# Designing a minibinder against a mycobacterial ABM domain

The chemical problem at this site is that greasy and charged side chains share one surface. A binder has to deal with methionine, phenylalanine, leucine and valine while also accommodating the acidic and basic residues beside them. The target is an ABM domain-containing protein from Mycobacteriaceae, and the minibinder is 81 residues long. Nothing here comes from an assay: structures and effects on binding are all model predictions.

Target sequence: MSAPEGDVVAVTMFCLKPGVDPAEFERFSTELDQPTCLAVDVVLSFDAYRVTSAPDGSPADVLEVMHVADWAAWEQLRDNDPAFAPVMDGFTRLVDLSTVRTWFTHTIIADTHH

Starting binder: RNFKLIEEIKKIEGGIWRVVTSDDKMALFLLQLMERVARKNGLNYDAHVEHIIEDGKQIFYLTKEFFKKFNKELQKKKAAQ

Each variant is compared with the parent sequence, meaning the best design up to that point. Mutations are always in the binder, and target residues are labelled as such.

## Helix 1 and the neighboring loop and strand

The first variant combines A27I and R36H, both in helix 1. A27 only grazes target L97, while R36 forms salt bridges with target E75 and D79 and sits near the like charge of target R78. The binder bearing both mutations is predicted to engage the target far less tightly than the parent sequence does. It cannot be placed reliably on the target. Histidine is shorter than arginine and mostly neutral, so lost salt bridges are a plausible cause, though the bulkier isoleucine could also contribute.

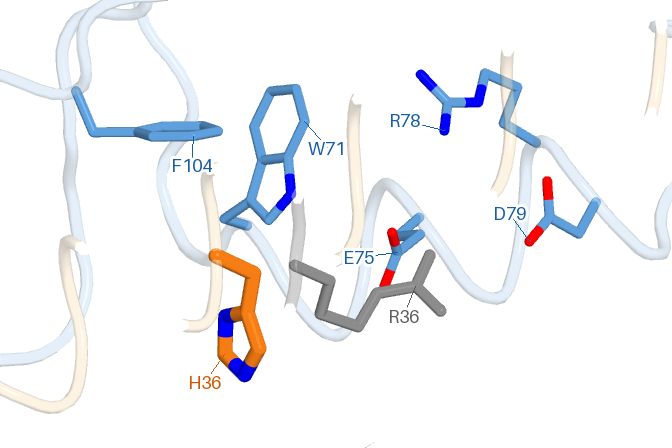
R36H near target E75, R78 and D79, with the old side chain in gray, the new one in orange and target residues in blue. Only one of the repeated predictions is pictured each time, with dashes for its possible hydrogen bonds; a bond that most other predictions lack is treated as absent in the text.

Next come L28S and I52R. L28, in helix 1, nestles among target M88, F91, T92 and L97, whereas I52, in strand 3, just brushes target S98. Taken together, the mutations appear to strongly disfavor binding in the model. No dependable bound arrangement emerges. A small polar serine would probably leave that hydrophobic patch poorly covered, but its effect is not separated from the new arginine's.

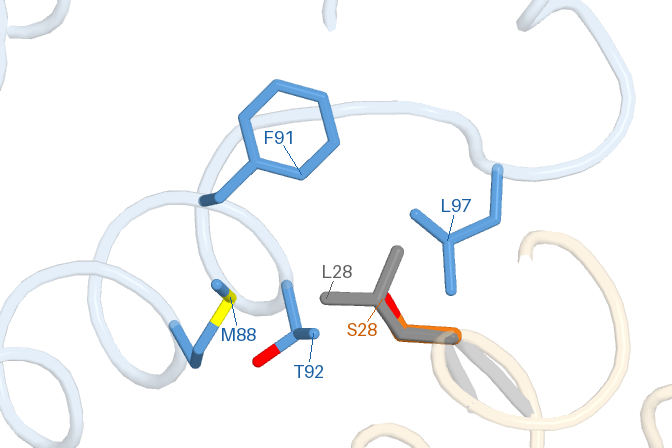
L28S, overlaid on the parent's pose, with target M88, F91, T92 and L97.

Another variant pairs A27P with D46E. A27 has only its glancing contact with target L97, and the loop residue D46 lies against target R101 in a salt bridge. In summary, the prediction is a large setback. The binder's position becomes uncertain. Proline lacks the backbone NH that a helix needs and may distort helix 1, while the longer glutamate could misalign the salt bridge despite keeping its charge.

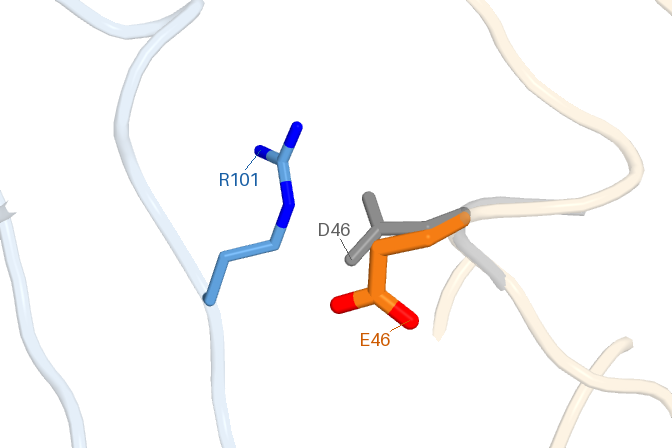
D46E, overlaid on the parent's pose, beside target R101.

K25E and L28Y both alter helix 1, where K25 forms a salt bridge with target D89 and L28 covers the patch around target F91. This variant's predicted affinity decreases sharply. The model settles on no convincing complex. A glutamate facing target D89 should be repelled, and tyrosine may fit the leucine's space badly, so either could be responsible.

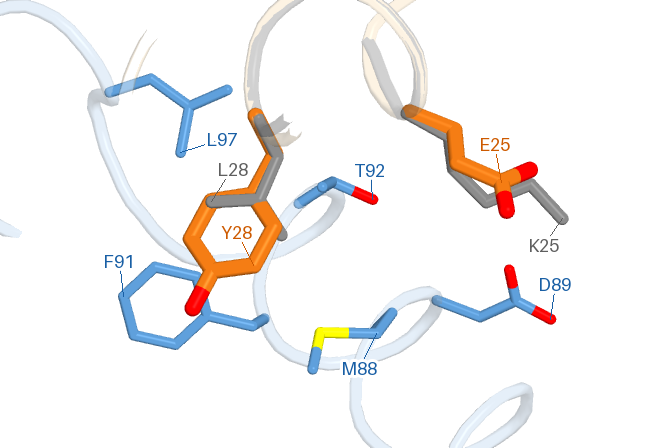
K25E and L28Y, overlaid on the parent's pose, with target M88, D89, F91, T92 and L97.

D24H replaces a helix 1 aspartate that pairs with target K17 and rests against target T92. Basically, it pushes predicted binding far downward. There is no trustworthy geometry to inspect, but histidine plausibly gives up the attraction to the lysine while adding a ring that is hard to accommodate.

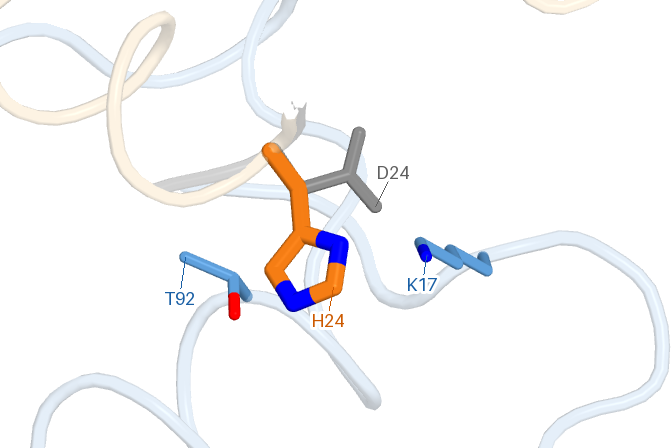
D24H, overlaid on the parent's pose, near target K17 and T92.

## Strand 3 and the face of helix 1

H51Y changes a strand 3 histidine that lies against target L97 and S98 and hydrogen bonds to the backbone of that leucine. The predicted direction for binding is downward. Tyrosine still touches both target residues but makes no such hydrogen bond, which may account for part of the loss.

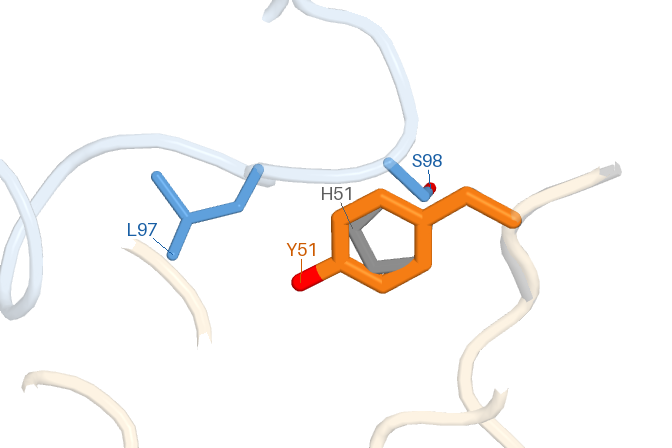
H51Y beside target L97 and S98.

D24T returns to the aspartate that contacts target K17 and T92. The binder bearing it is expected to engage the target less tightly than the parent sequence does. Threonine only skims target T92 and L97, and the salt bridge is gone. Since both replacements at this position remove the negative charge and both lose ground, that charge probably matters.

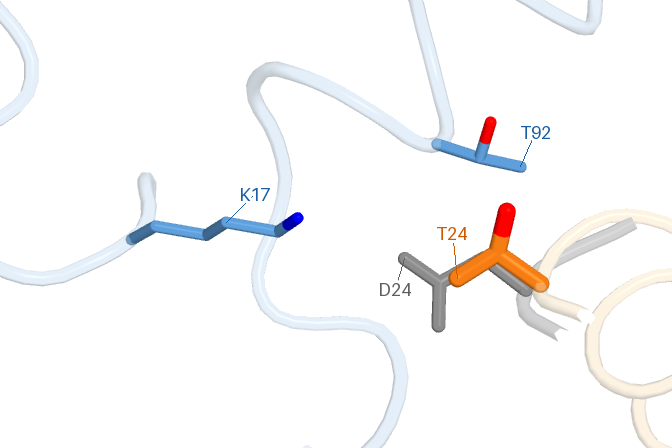
D24T near target K17 and T92.

Farther along helix 1 are L31D and R39K. L31 leans on target V100, and R39 forms a salt bridge with target E75 while lying against target F104. As a pair, these mutations appear to heavily disfavor modelled binding. The complex is left without a well-defined arrangement. Pressing a carboxylate against valine would cost it hydration with no compensating partner, although lysine may also be a poor substitute for arginine's flat guanidinium group.

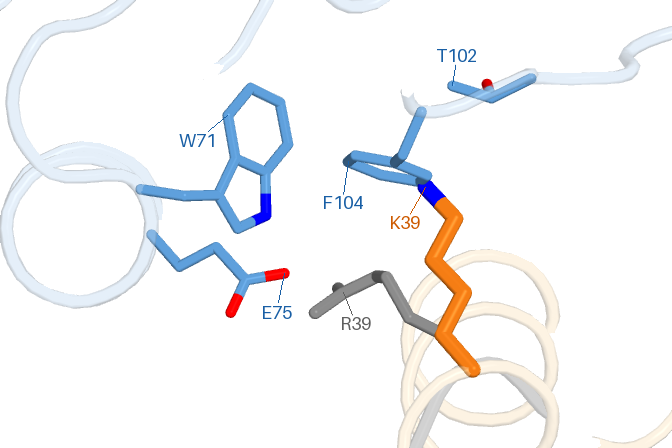
R39K, overlaid on the parent's pose, with target W71, E75, T102 and F104.

K25H with L28Y revisits the salt bridge to target D89 and the adjacent hydrophobic patch. The computed result amounts to a setback. H25 touches target M88 and D89 and hydrogen bonds to the latter, and Y28 meets the same target residues as leucine. The loss is milder than with K25E and L28Y, suggesting that histidine suits the neighboring aspartate better than glutamate does. Tyrosine's own effect remains unresolved.

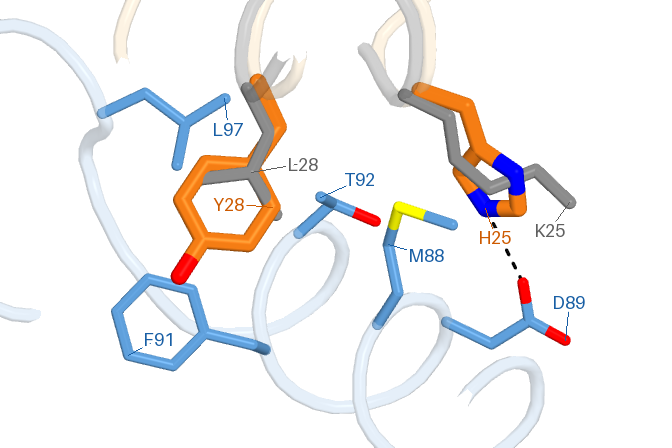
K25H and L28Y with target M88, D89, F91, T92 and L97.

H51S puts a small hydroxyl side chain in place of the ring that contacts target L97 and S98. Modelled affinity decreases steeply. No reliable placement is found, perhaps because serine is too short to supply either the packing or the backbone hydrogen bond.

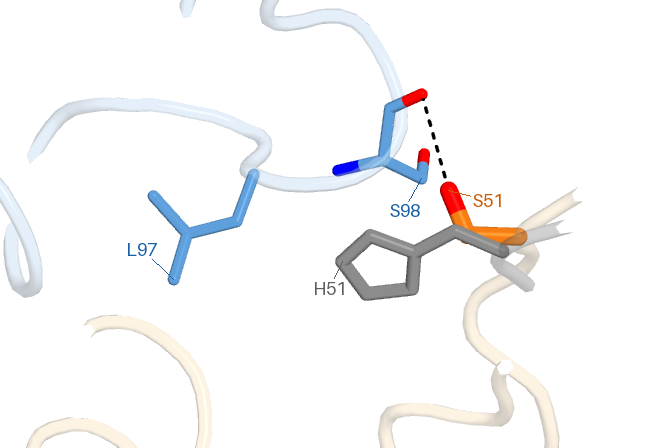
H51S beside target L97 and S98.

H51N swaps the same ring, with its hydrogen bond and packing at target L97, for an amide. In essence, this drives predicted binding a long way down. Asparagine keeps the hydrogen bond and the contact with target S98 but no longer rests against target L97. Elsewhere, binder E35 loses its proximity to target E75 and F104. The hydrogen bond alone is evidently insufficient, and because tyrosine costs the least of the replacements, a ring against target L97 seems important.

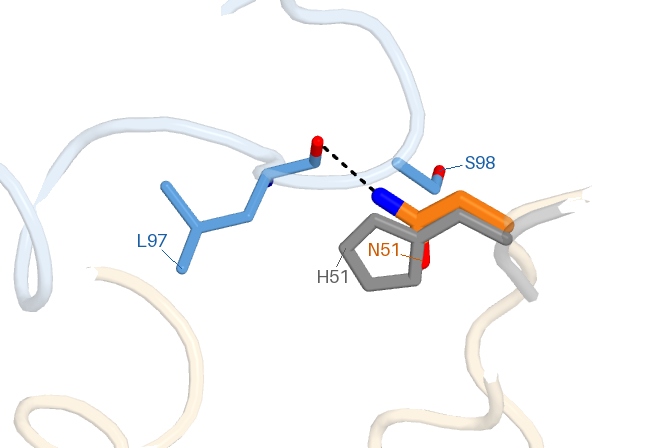
H51N beside target L97 and S98.

## The middle of helix 1

Q32F replaces a glutamine that scarcely reaches target R78 and D79. For predicted binding, the direction is upward. Phenylalanine lies against target R78, and an aromatic face plausibly offers that arginine a broader packing surface than a flexible amide can. Q32F is carried forward into the parent sequence.

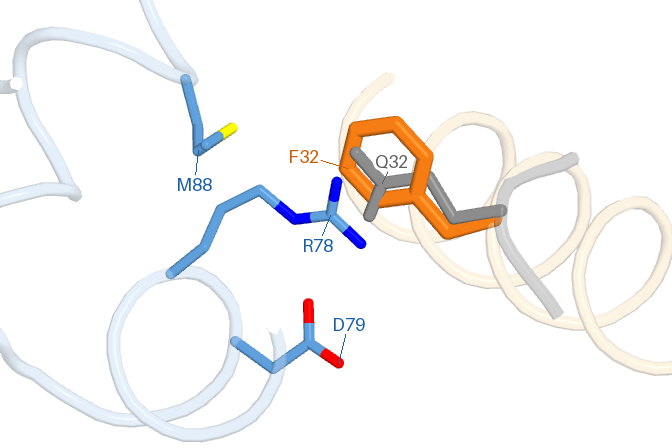
Q32F with target R78, D79 and M88.

On that background, L28M changes the leucine seated among target M88, F91, T92 and L97. The binder bearing it is predicted to hold the target much less tightly than the parent sequence does. Methionine touches all the same residues, so the contacts do not explain the result. One possibility is that leucine's compact, branched shape matters as well as its hydrophobicity.

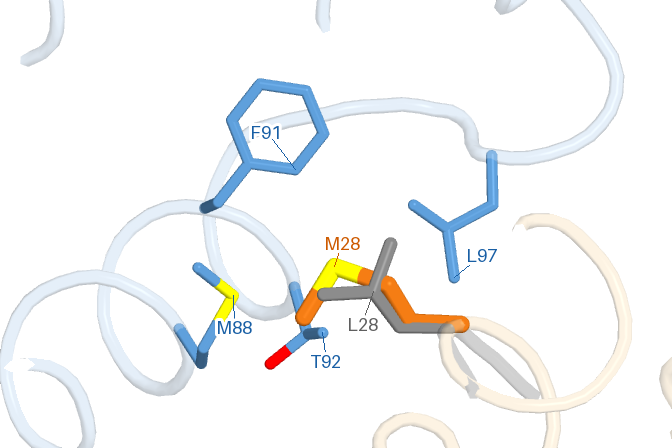
L28M among target M88, F91, T92 and L97.

## Around target E75 and D79

E35Q is tested with K64E. E35, in helix 1, rests against target F104 and lies near the like charge of target E75, while K64, in helix 2, has no persistent target contact. Together, the mutations appear to favor binding in the model. Q35 hydrogen bonds to target T102, and E64 still has no lasting partner. Binder F32 now also reaches target M88, binder K77 gains a salt bridge with target D79, and binder R36 is no longer close to target R78. Relief of repulsion at position 35 is a reasonable explanation, but neither mutation is tested alone. Both join Q32F in the parent sequence.

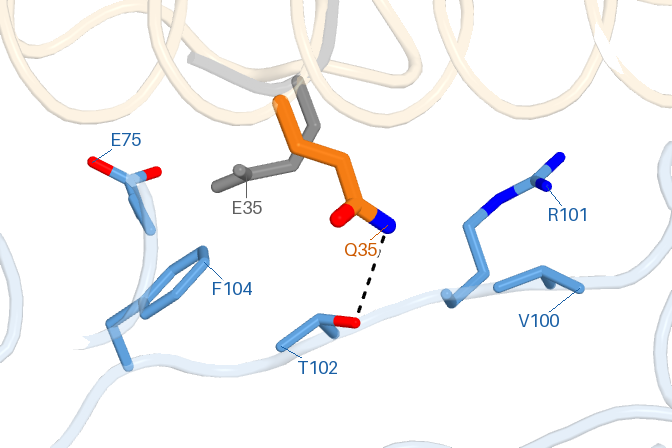
E35Q with target E75, V100, R101, T102 and F104.

Q35E and H51Y are then combined. Q35 hydrogen bonds to target T102, and H51 contacts target L97 and S98, though without its backbone hydrogen bond in this parent. The predicted outcome, in short, is a setback. E35 holds no stable contact, while Y51 keeps the histidine's neighbors. Binder K77 loses its salt bridge, K25 loses its packing against target D89, and R36 is again near target R78. This fits an acid being unwelcome at position 35, but H51Y is unfavorable alone in the starting design, so the blame cannot be assigned.

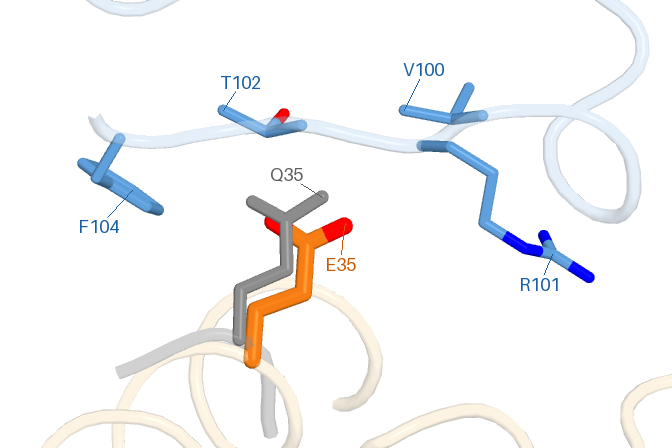
Q35E with target V100, R101, T102 and F104.

R1I and R36H each replace an arginine. R1, in the N-terminal loop, hydrogen bonds to the backbone of target D79, and R36 forms a salt bridge with target E75. The variant's computed affinity decreases. I1 merely grazes target D79 and N80, and H36 finds no regular partner. Binder Q35 trades its hydrogen bond for bonds to the backbone of target V100 and T102, and binder R39 also bonds to the latter's backbone. Meanwhile, binder D24 loses its salt bridge to target K17, and F32 loses contact with target M88. The new hydrogen bonds apparently do not repay these losses, though each mutation's share is unknown.

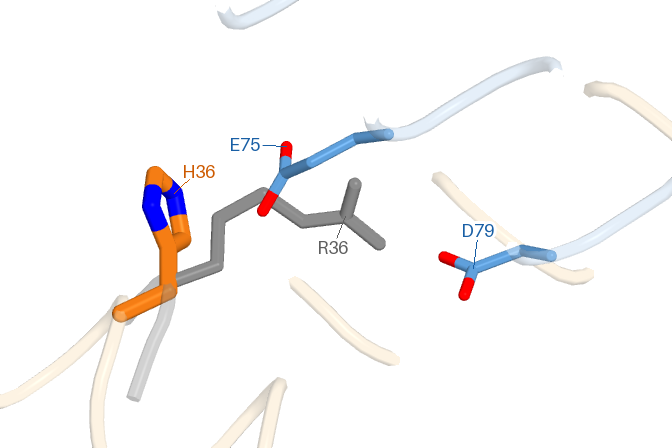
R36H near target E75 and D79.

## The interface as a whole

The best design carries Q32F, E35Q and K64E. It is predicted to bind far better than the starting binder, and its interface is modelled with confidence.

Final binder: RNFKLIEEIKKIEGGIWRVVTSDDKMALFLLFLMQRVARKNGLNYDAHVEHIIEDGKQIFYLTEEFFKKFNKELQKKKAAQ

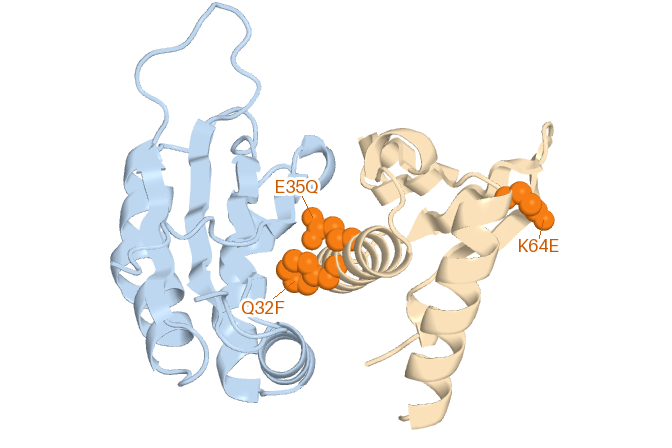
The final complex, with the target in pale blue, the binder in pale orange and side chains that differ from the start as orange spheres.

The predictions favor a binder helix with a nonpolar center: leucine at 28 against target M88, F91, T92 and L97, leucine at 31 against target V100, and phenylalanine at 32 against target R78 and M88. Around it they favor complementary charges, with binder D24 facing target K17, K25 facing target D89, R36 facing target E75, D46 facing target R101 and K77 facing target D79. Of these charged positions, only 24 is tested in isolation.

The preferred design also has a neutral amide at 35 bonded to target T102 and histidine at 51 against target L97 and S98. Binder R1 reaches the backbone of target D79, R39 lies against target W71 and F104, Y45 against target R101, and I53 against target S98.

The predictions argue against replacing D24, L28 or H51, even when the substitute looks as conservative as methionine for leucine. With less certainty, because the evidence comes from paired mutations, they also discourage acids at 25, 31 and 35, histidine at 36, and proline within helix 1.